# Side-chain replacements in a minibinder for Bifidobacterium NAD+ synthetase

An arginine on a loop of Bifidobacterium NAD+ synthetase gave this site its character, offering the starting minibinder backbone pairing, a packing surface and a positive charge in a single residue.

Target sequence, possibly one domain of the enzyme: MPATPASSFGVPNNGFVSVATISPASTVADPAHNADLCYERLQRAAKLGAKVVAFPEVVLTSYIADGLLYHSILLESAERELGRLVERTADLDVLFSVGVPLCINGKIYNTVAVCHRGRILGVVPKTFIPTYGVDFEGRWFHPGPTDVTDITVAGQEHVPFGSHQVFRCRQLPQLCVGYEICEDIWSPEPPLIRLALAGATVICNGSASNASLEKDLSTAAG

Starting binder, 91 residues: SEERRERVRRALRGYQTGEGANFIIVYLHLKEPGDEDDLKKVYLLSIKKARSENGEVMTIYTLLAKPKDDAPVDDLEFEWEEAVELEEKEN

Every structure here was computed, and every binding outcome was inferred from those models rather than measured. Each candidate carried one replacement in the template, the best design at that point.

## Glu56→Gln

Glu56, in the binder's fourth strand, formed a salt bridge with target Arg41, lay against Pro24 and Ala25, and hydrogen-bonded to the Ala25 backbone. The glutamine candidate was predicted to bind more weakly and was set aside. Gln56 kept only the Pro24 contact, the pose shifted, and binder Val57 lost its backbone pairing with target Ser23. The charge probably helped hold this end of the strand in place.

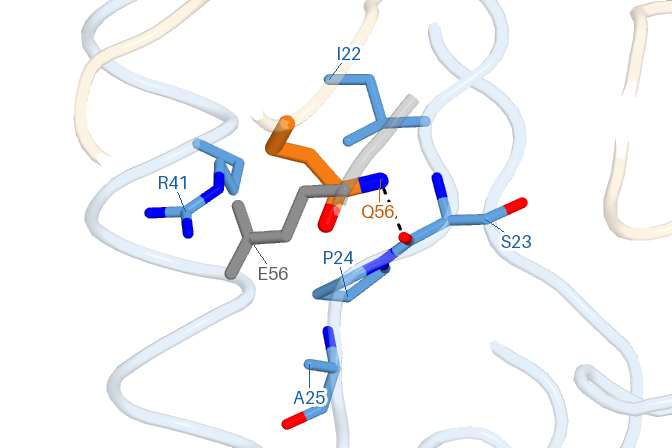
Glu56→Gln, with the old side chain gray, the new one orange, and target residues including Pro24, Ala25 and Arg41 blue. The close-ups each come from a single predicted structure, whose polar contacts are dashed; a bond that most other predictions lack is treated as absent in the text.

## Val84→Lys

Val84, in the binder's fifth strand, rested on target Val148. With lysine, computed binding was essentially unchanged, and valine stayed. Lysine met the same residue, presumably through the hydrocarbon part of its side chain.

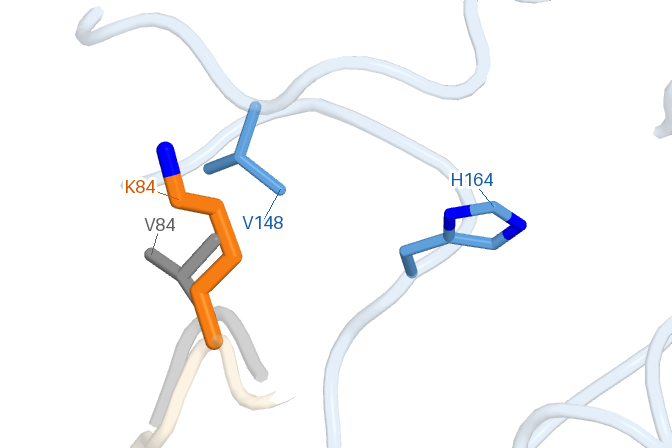
Val84→Lys beside target Val148 and His164.

## Glu77→Ala

Binder loop residue Glu77 made a salt bridge with target Arg117. Alanine was expected neither to help nor to hurt, so the template stood. Ala77 only grazed target Asp93 and Gln171, while binder Lys40 reached target Gly199. This salt bridge apparently contributed little on balance.

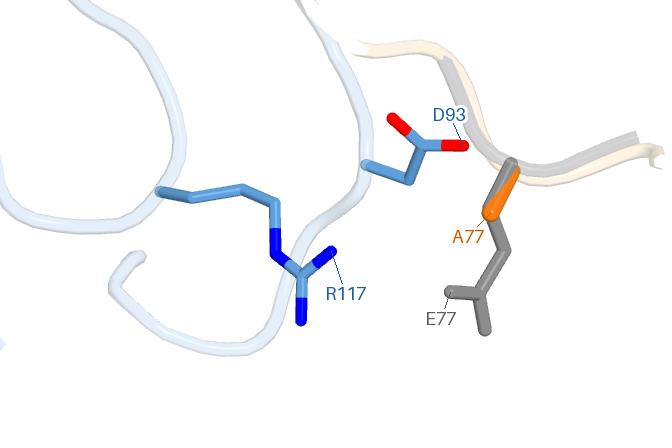
Glu77→Ala near target Asp93 and Arg117.

## Arg13→Gln

Arg13, in the binder's first strand, had no lasting contact with the target. Glutamine left predicted binding about level and was not adopted. It found no partner either, consistent with a position outside the interface.

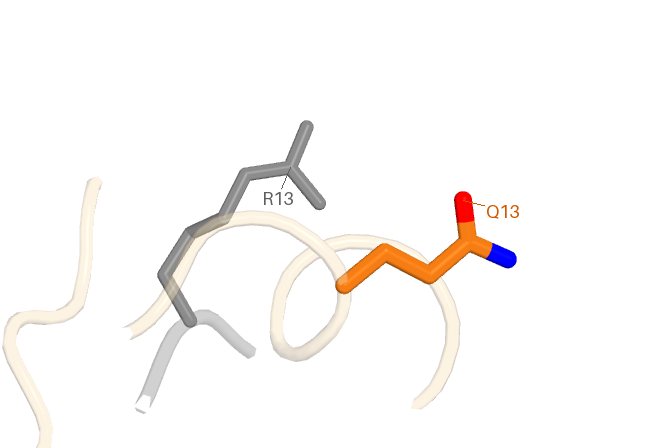
Arg13→Gln, with the old binder overlaid on the new pose and no target residue close enough to draw.

## Gly14→Ile

Gly14, also in the binder's first strand, brushed target Leu217. The isoleucine candidate was predicted to bind about as well, and glycine remained. Ile14 only skimmed target Ile185, probably burying too little surface to matter. New backbone hydrogen bonds from binder Gly20 and Ala21 to target Ser207 brought no evident benefit.

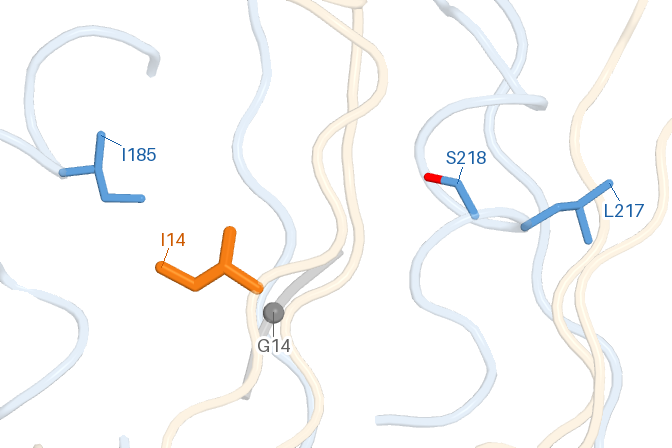
Gly14→Ile with target Ile185, Leu217 and Ser218.

## Leu44→Thr

Leu44 sat in the binder's third strand without a consistent target contact. Threonine was predicted to destabilize the complex severely and was rejected. The candidate could not be placed reliably on the target, so contacts could not explain the loss. The larger, nonpolar leucine may have supported the binder's own structure.

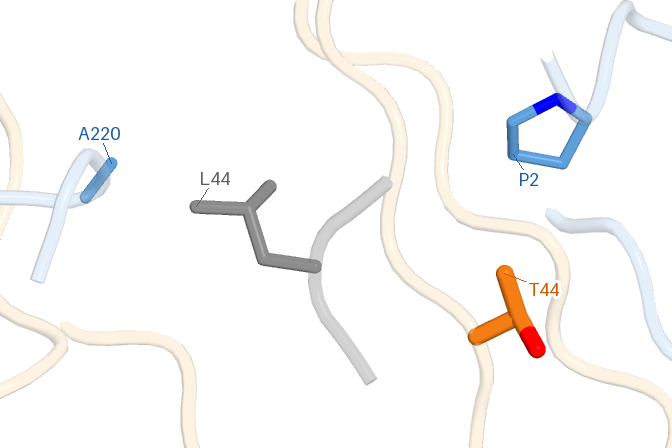
Leu44→Thr overlaid on the template's pose, with target Pro2 and Ala220.

## Asn22→Tyr

Binder loop residue Asn22 touched target Ser207 and hydrogen-bonded to the Ser209 backbone. Computed binding held steady with tyrosine, which was not carried forward. Tyr22 instead lay against target Asn205 and paired with its backbone, suggesting an exchange of comparable interactions.

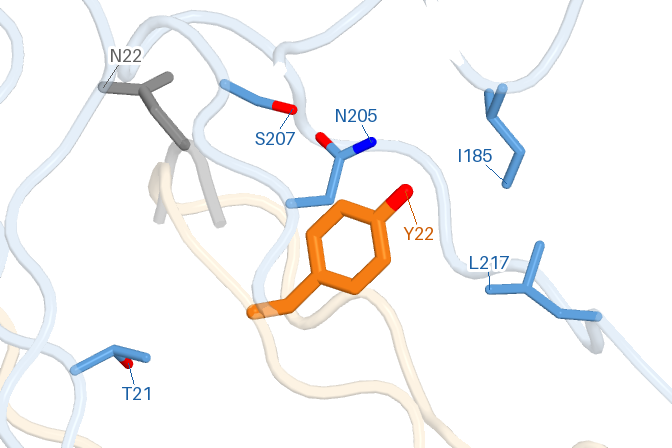
Asn22→Tyr near target Asn205 and Ser207, with the old binder overlaid on the new pose.

## Ala83→Val

Ala83, in the binder's fifth strand, paired with the backbone of target Val166. Valine made no appreciable difference to predicted binding, and alanine was retained. The pairing survived and the larger side chain reached target Arg168, so the backbone seemed to do most of the work here.

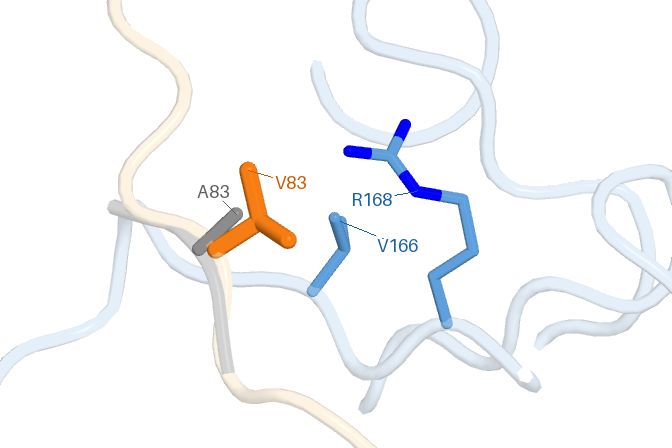
Ala83→Val beside target Val166 and Arg168.

## Pro72→Asp

Pro72 lay in the binder loop between the fourth and fifth strands, with no persistent target partner. The aspartate candidate was predicted to bind more tightly and became the template. Asp72 settled against target Pro12 and Asn13 and hydrogen-bonded to the Asn13 backbone, while binder Asp74 also gained a hydrogen bond to Asn13.

Exchanging proline's constrained ring for a polar side chain may have let the two loops fit together. That apparently outweighed losses elsewhere, including the salt bridge between binder Arg5 and target Glu189.

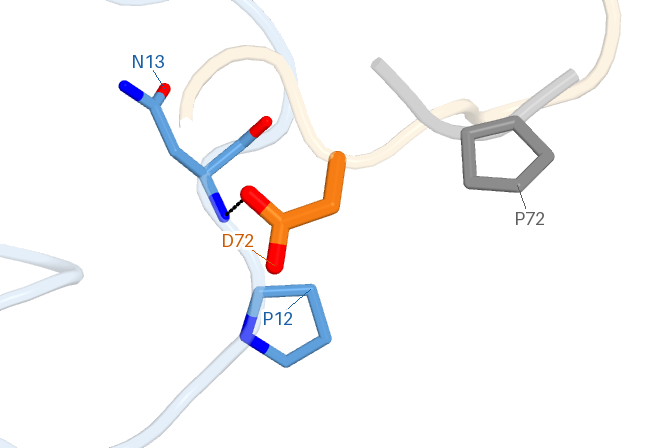
Pro72→Asp with target Pro12 and Asn13, the old binder overlaid on the new pose.

## Glu79→Trp

Glu79, just before the binder's fifth strand, held target Arg170 through backbone pairing and a salt bridge, and hydrogen-bonded to Gln171. Computed binding went down with tryptophan, so glutamate stayed. Trp79 still leaned on Arg170, but the polar interactions vanished and the pose moved. Aromatic packing was probably a poor substitute for a complementary charge and well-aligned backbone.

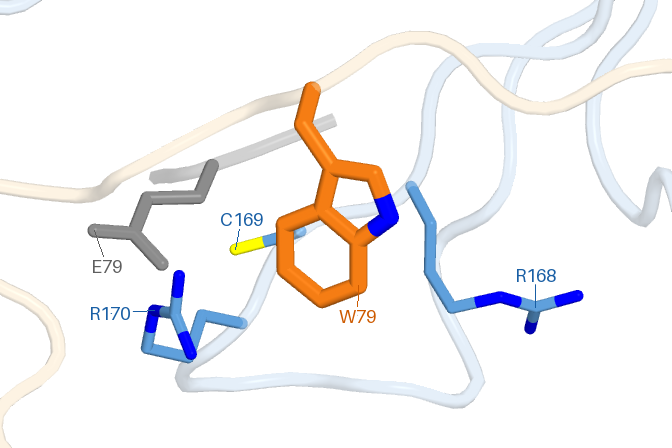
Glu79→Trp near target Arg168, Cys169 and Arg170, with the old binder overlaid on the new pose.

## Leu45→Ala

Leu45, in the binder's third strand, pressed against target Phe16. Alanine was expected to hurt binding and was dropped. It still touched Phe16, but a methyl group likely covered much less of the aromatic ring than leucine had.

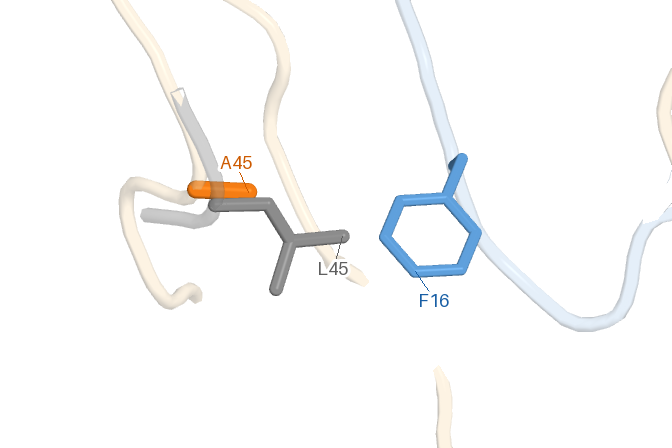
Leu45→Ala beside target Phe16.

## Asp74→Leu

In the template, binder loop residue Asp74 lay against target Asn13 and hydrogen-bonded to it. Leucine was predicted to destabilize the complex and was not kept. Leu74 contacted target Asn13 and Leu172 without that bond, the pose shifted, and binder Asp72 lost its own hydrogen bond to Asn13. The aspartates may have positioned this loop together.

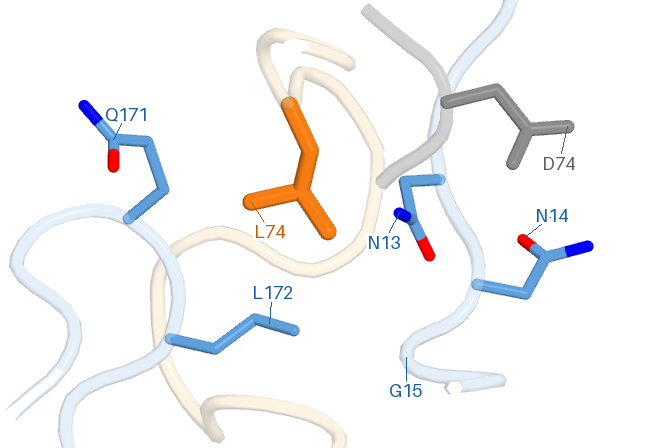
Asp74→Leu near target Asn13 and Leu172, with the old binder overlaid on the new pose.

## Asp74→Val

The same aspartate, hydrogen-bonded to target Asn13, was next replaced with valine. Computed binding fell, leaving the template unchanged. Val74 touched target Asn13 and Leu172 and paired with the Asn13 backbone, but the pose moved and binder Asp72 left target Pro12. Both nonpolar replacements thus pointed to a role for the polar side chain.

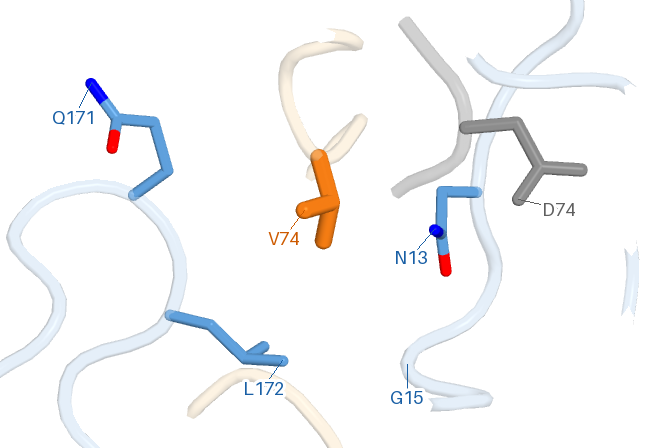
Asp74→Val near target Asn13, Gly15 and Leu172, with the old binder overlaid on the new pose.

## Phe23→Ser

Phe23, in the binder's second strand, had initially nestled among target Thr21, Ala54, Phe55 and Pro56, but in the current template it lay against Ser207 and paired with its backbone. Computed binding went up with serine, and this candidate, still carrying Asp72, became the template.

Binder Ser23 preserved the pairing and added a side-chain hydrogen bond to target Ser207. Farther away, binder Leu39 reached target Gln174, and binder Lys40 engaged target Leu197 and Gly199. A small hydroxyl-bearing residue plausibly suited its polar neighbor better than a phenyl ring did.

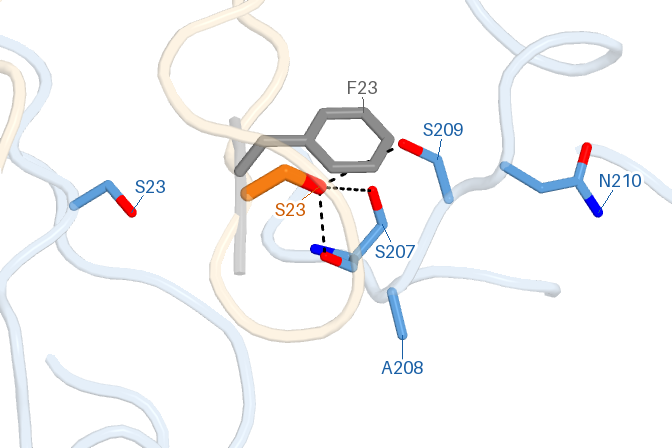
Binder Phe23→Ser with target Ser207, Ala208 and Ser209.

## Glu56→Tyr

Binder Glu56 still touched target Pro24 and formed its salt bridge with Arg41. The tyrosine candidate was predicted to bind more weakly and was discarded. Tyr56 lay along Arg41, without the salt bridge or the Pro24 contact. As with glutamine, the missing negative charge was the likeliest cause.

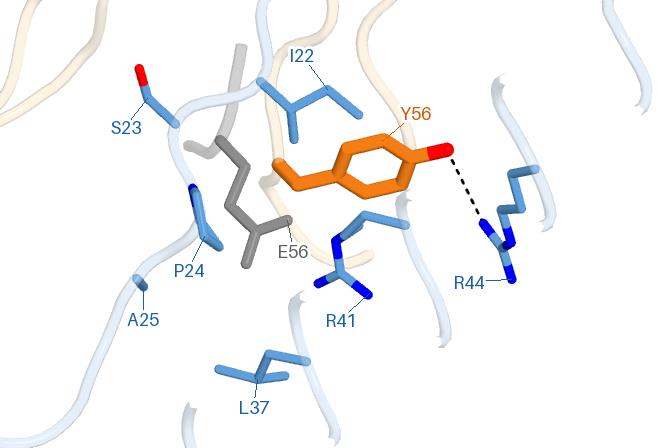
Glu56→Tyr near target Pro24, Arg41 and Arg44.

## Gly14→Leu

Binder Gly14 made only glancing contact with target Leu217. Leucine was expected to hurt binding, and the template kept glycine. Leu14 scarcely reached target Ser218, and the contacts did not explain the decline. Isoleucine had been neutral in an earlier template, so side-chain shape or the changed background may have mattered.

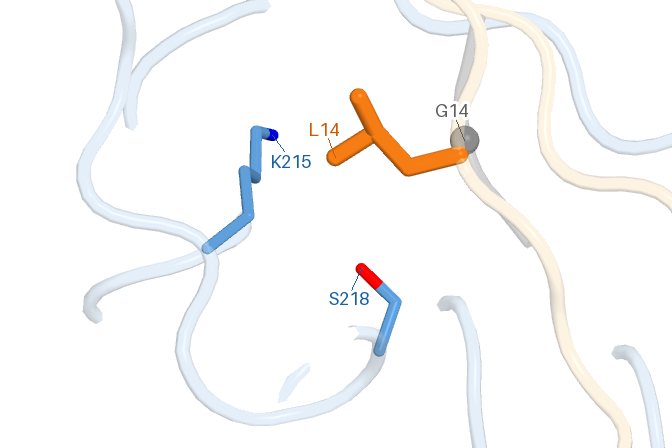
Gly14→Leu near target Lys215 and Ser218.

## Pro72→Asp/Phe23→Ser and the target's preferences

The best design overall carried Pro72→Asp/Phe23→Ser. It was predicted to bind far more tightly than the start, with a confidently modelled interface.

Final sequence: SEERRERVRRALRGYQTGEGANSIIVYLHLKEPGDEDDLKKVYLLSIKKARSENGEVMTIYTLLAKPKDDADVDDLEFEWEEAVELEEKEN

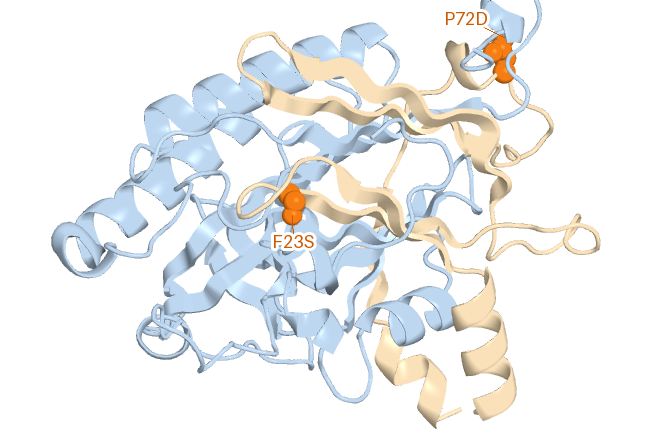
The final complex, with the target pale blue, the binder pale orange, and binder Ser23 and Asp72 as orange spheres.

The modelled interface rested on backbone pairing. The binder's second strand followed target Thr201 to Ser207, its fourth followed Val17 to Ser23, and its fifth followed Val166 to Arg168. Binder Phe78 and Trp80 added extensive packing around target Cys169, although neither was varied.

Along this framework, the predictions favored glutamate at binder positions 56 and 79, facing target Arg41 and Arg170. They also favored small polar side chains, with aspartate at 72 and 74 beside target Asn13 and serine at 23 beside target Ser207. Leucine was preferred at 45, against target Phe16, and at 44, despite its lack of a steady target contact.

Binder positions 13, 22, 77, 83 and 84 tolerated the replacements tried. The predictions argued against removing the charge at 56 or 79, making 74 nonpolar, trimming Leu45, placing leucine at 14 and, most strongly, putting threonine at 44.